The starting design is a 73-residue minibinder that rests two helices and the loop between them against 7,8-dihydroneopterin aldolase from Gammaproteobacteria.

Target sequence: MDTIFVTDLRIEAVVGIWDWERALPQTVSIDLALAGDIRSAAAADRIDATFDYRAISKRVDAYVRASKFQLIETMAEKVAELIREEFAVPWVKVSVHKPWAVRGAQDVGITIERGER

Starting design: NKKLEKARKAAENLLKYLEKMEGDSEIKKSKEVESFNDVFEEVLGIDINLKGKPKREGERIAKYTLKLVDKLQ

On the binder's second helix, E34, D38 and E41 form salt bridges with the target's R103. The loop reaches the target's W18, W20 and W100, and the third helix lies along its E12, W20, A23, L24, Q26 and T27. All structures and binding changes here are computed from modelled interfaces, not measured. Each variant makes one substitution in the parent sequence, the best design up to that point.

Q: What does Y64L do on the binder's third helix?

A: Predicted affinity is lower. The tyrosine lies against the target's W20, A23 and L24, while the leucine variant cannot be placed reliably. A smaller, nonaromatic side chain probably covers this hydrophobic patch less well.

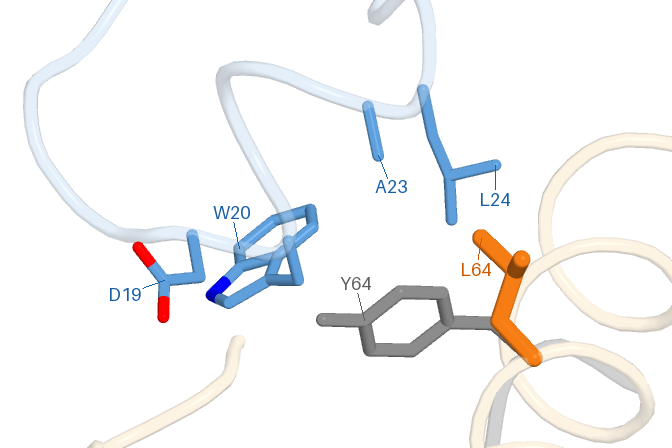
Y64L overlaid on the parent's pose near target D19, W20, A23 and L24, with the old side chain gray, the new one orange and the target's residues blue. Throughout, dashed lines are the polar contacts of just the one model drawn; the text counts only contacts that most of the models share.

Q: How does R60K fare, one turn earlier?

A: It lowers predicted affinity. Arginine forms a salt bridge with the target's E12 and touches L24. Lysine keeps the charge but leaves the pose uncertain, suggesting that arginine's reach and flat guanidinium group matter.

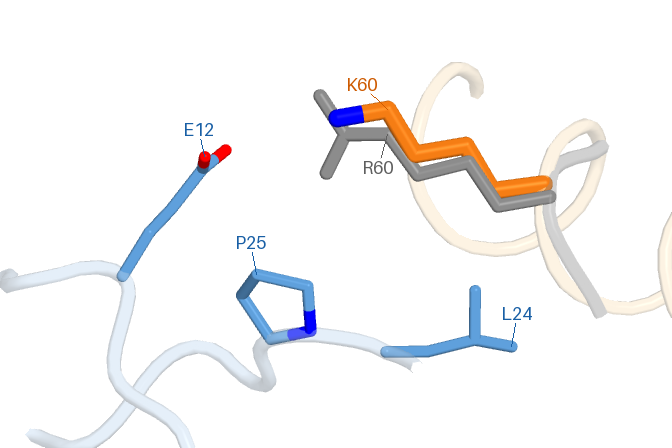
R60K beside target E12, L24 and P25.

Q: What about D38E on the second helix?

A: Predicted affinity falls. Aspartate pairs with the target's R103, and no dependable pose emerges with glutamate. Since the charge is unchanged, the extra methylene may misplace the carboxylate.

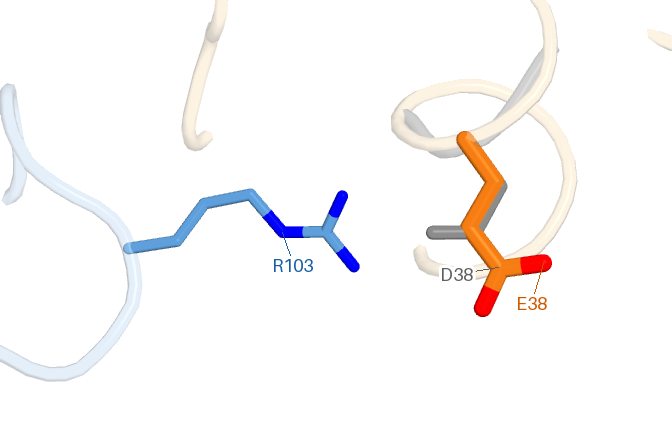
D38E overlaid on the parent's pose near target R103.

Q: What happens with D47S in the loop?

A: The variant's predicted affinity is lower. Aspartate rests against the target's W18, and with serine the binding position is unresolved. That one contact does not clearly explain the loss.

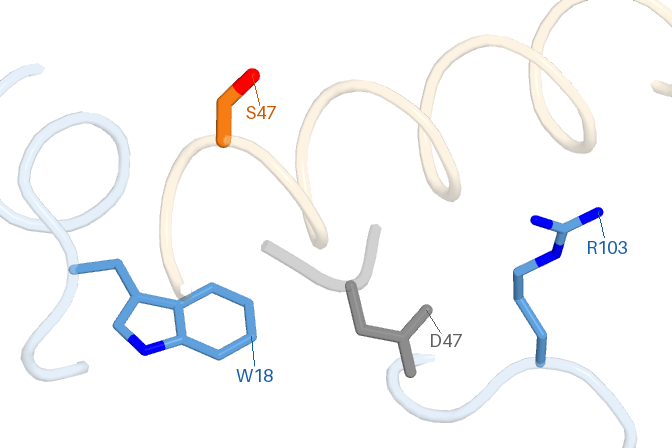
D47S overlaid on the parent's pose near target W18 and R103.

Q: What is the effect of R56Y on the third helix?

A: Lower predicted affinity results. Arginine supplies another salt bridge to the target's E12, and the tyrosine variant has no clear placement. A neutral ring presumably cannot replace that charge pairing.

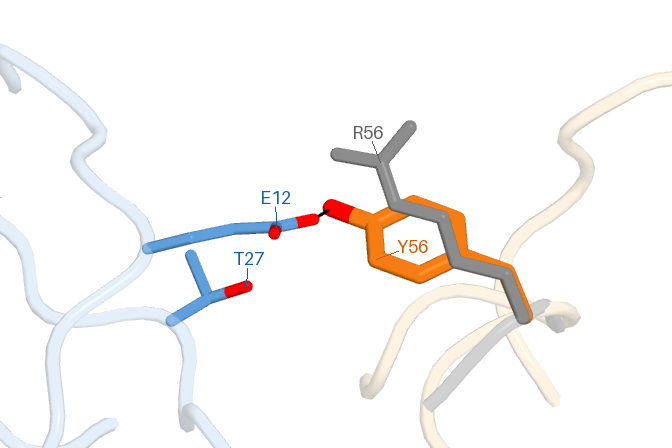
R56Y beside target E12 and T27.

Q: How does K53R in the loop compare?

A: Predicted affinity is much higher, and this becomes the parent sequence. Lysine only grazes the target's W20 and Q26, whereas arginine hydrogen-bonds to Q26 and lies against W100. Guanidinium suits such a spot, as it can both donate hydrogen bonds and rest on an aromatic ring.

Nearby, the binder's P54 gains contact with target T27, and its E57 no longer sits close to the similarly charged E12. The binder's K51 and I61 lose contact with target W100 and L24, respectively.

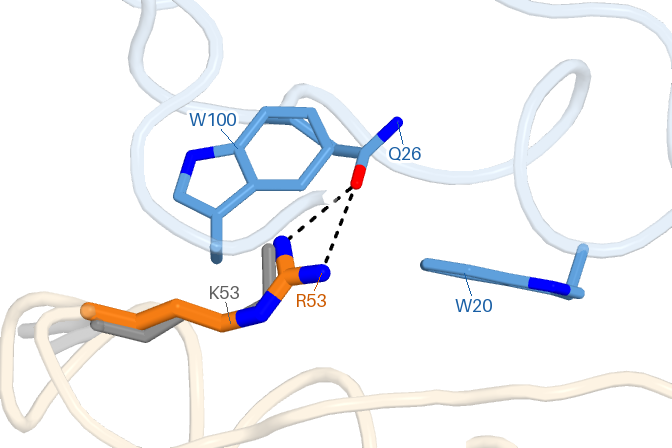
K53R among target W20, Q26 and W100.

Q: What does R53Y do at the same position?

A: Predicted affinity drops sharply, and the pose becomes uncertain. Tyrosine could in principle pack against the target's W100, but its rigid, neutral ring may be unable to copy arginine's simultaneous bond to Q26.

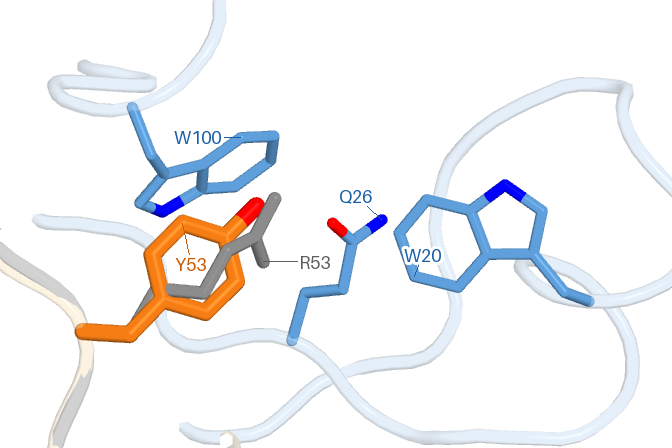
R53Y overlaid on the parent's pose near target W20, Q26 and W100.

Q: And R53A?

A: This variant has far lower predicted affinity and no reliable placement. A methyl group cannot hydrogen-bond to the target's Q26 and is probably too short to reach W100.

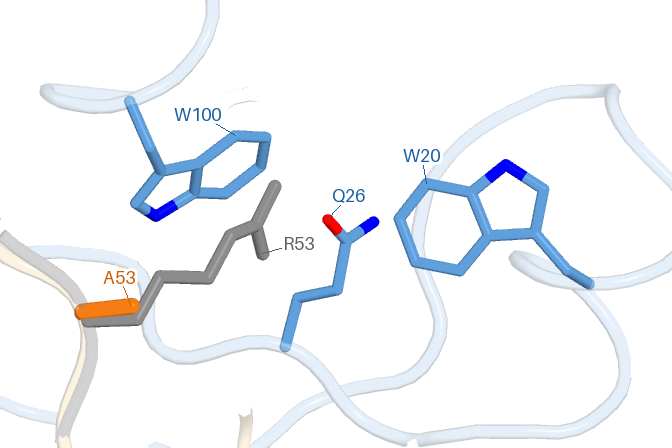
R53A overlaid on the parent's pose near target W20, Q26 and W100.

Q: What comes of E57T on the third helix?

A: Predicted affinity is much lower. Glutamate touches the target's Q26 and hydrogen-bonds to both the backbone and side chain of T27. With threonine the pose is unsettled, plausibly because its short side chain cannot reach that strand.

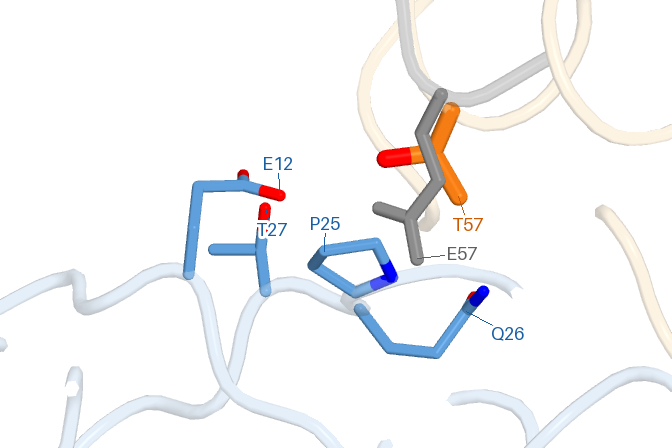
E57T beside target E12, P25, Q26 and T27.

Q: How does Y64W fare?

A: Predicted affinity is higher, so W64 joins R53 in the parent sequence. Tryptophan keeps the contacts with target W20 and L24 and adds D19, though A23 drops out in this model. The binder's E57 also returns to the vicinity of target E12. Taken with the leucine result, this suggests that the patch favors a broad aromatic surface.

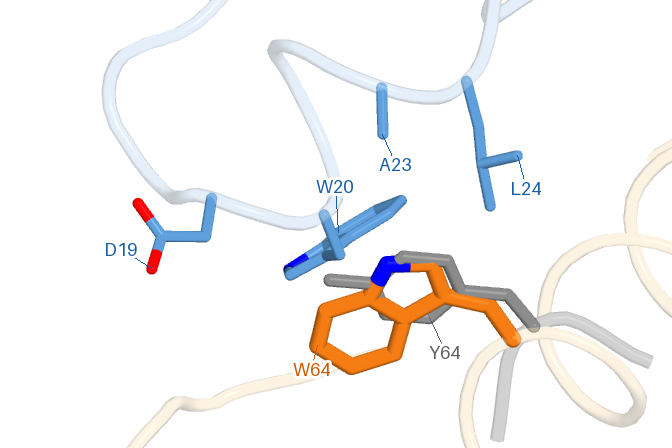
Y64W against target D19, W20, A23 and L24.

Q: What does the charge reversal E57K do?

A: It lowers predicted affinity greatly, leaving no trustworthy pose. Lysine would remove the like-charge pairing with the target's E12, but it cannot accept hydrogen bonds from T27. Those bonds appear to outweigh any repulsion.

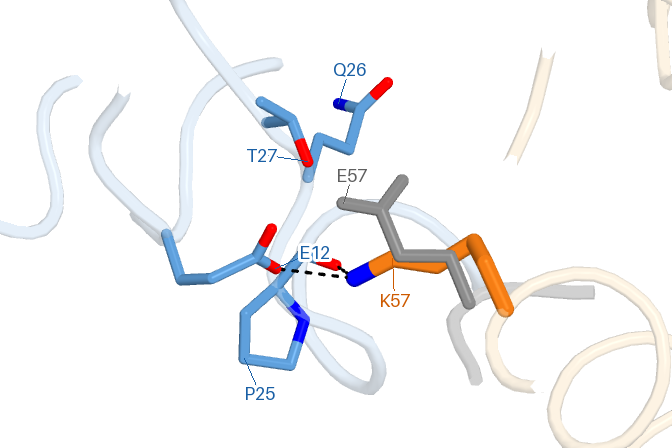
E57K beside target E12, P25, Q26 and T27.

Q: What about D38Y?

A: A large fall in predicted affinity follows, and the binder's position is unclear. Tyrosine lacks the charge for aspartate's salt bridge to target R103. Together with D38E, this points to a need for an acid that is also short.

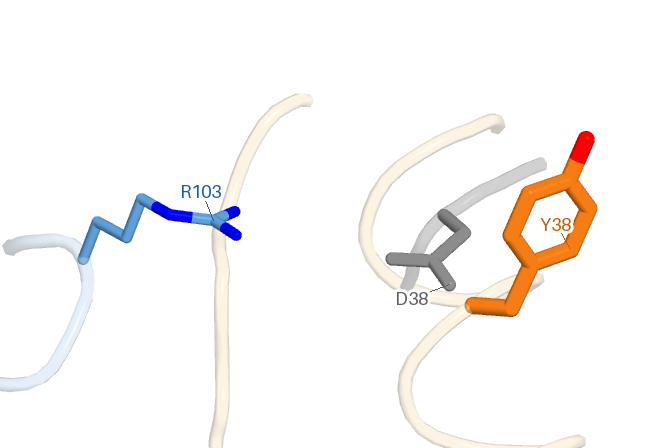
D38Y beside target R103.

Q: How does E57S compare?

A: Predicted affinity is far lower, with the pose in doubt. Like threonine, serine offers a hydroxyl but probably lacks the length to reproduce glutamate's contacts with target Q26 and T27.

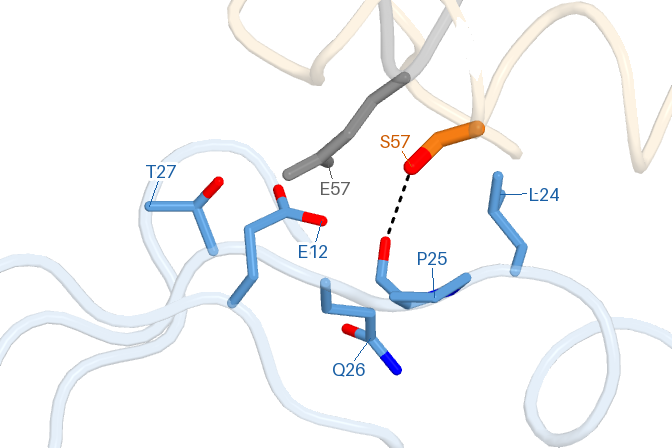
E57S beside target E12, L24, P25, Q26 and T27.

Q: What is the effect of R53Q?

A: The variant comes out much lower in predicted affinity and cannot be positioned with confidence. Glutamine can hydrogen-bond, but being shorter and neutral, it may fail to span the target's Q26 and W100 as arginine does.

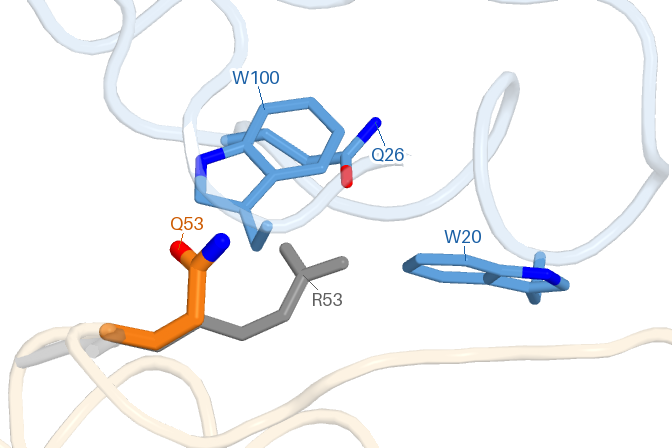
R53Q overlaid on the parent's pose near target W20, Q26 and W100.

Q: And R53E?

A: Predicted affinity falls steeply, and the placement is unreliable. A carboxylate cannot act as a donor to the target's Q26 and is a poor partner for the electron-rich face of W100. The variants here suggest that arginine's shape and charge work together.

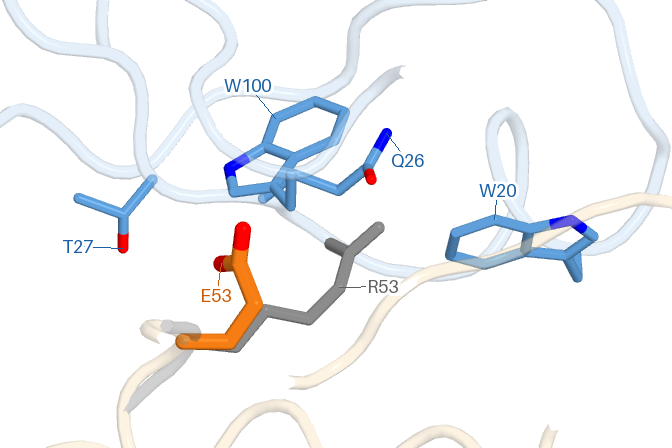
R53E overlaid on the parent's pose near target W20, Q26, T27 and W100.

Q: What happens with I46Q in the loop?

A: Predicted affinity rises, and the substitution is kept. Isoleucine touches only the target's W18. Glutamine packs against W18, D19 and W20, and hydrogen-bonds to the backbone of D19 and W20 and to the D19 side chain. Its amide seems to satisfy polar groups that a hydrocarbon cannot.

The binder's loop also gains backbone hydrogen bonds from D47 to target W20 and from G52 to target W100, and D47 regains its contact with W18.

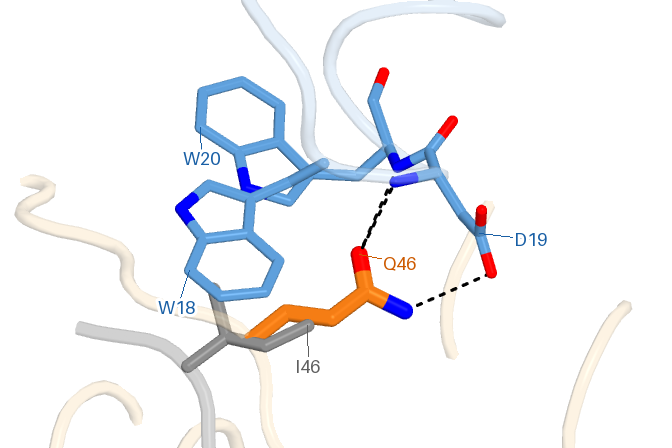
I46Q against target W18, D19 and W20.

The best design overall combines K53R, Y64W and I46Q. Its predicted affinity is much higher than the starting design's, and its interface is modelled with confidence.

Final design: NKKLEKARKAAENLLKYLEKMEGDSEIKKSKEVESFNDVFEEVLGQDINLKGRPKREGERIAKWTLKLVDKLQ

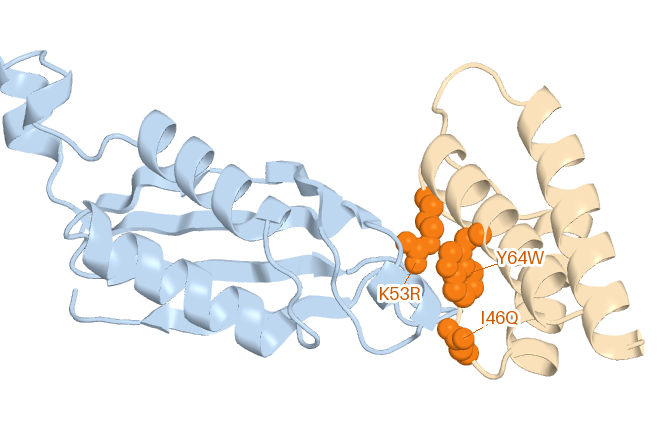
The final complex, with the target pale blue, the binder pale orange and the substituted side chains Q46, R53 and W64 as orange spheres.

For this target, the predictions favor three features in the binder: arginine at 53 to bridge Q26 and W100, a large aromatic at 64 to cover W20 and L24, and glutamine at 46 to hydrogen-bond with D19 and W20. They also favor keeping the binder's D38 against target R103, its R56 and R60 against E12, its E57 against T27 and, for less clear reasons, its D47 beside W18. The binder's E34 and E41 also pair with R103, and its F40, I48 and I61 surround W20, though these positions are untested.

The predictions weigh against shortening side chains 53 and 57 or reversing their charges, shrinking 64, and replacing salt-bridging residues with tyrosine. Even substitutions that preserve charge, such as D38E and R60K, lower predicted affinity, so length and shape appear to count alongside charge.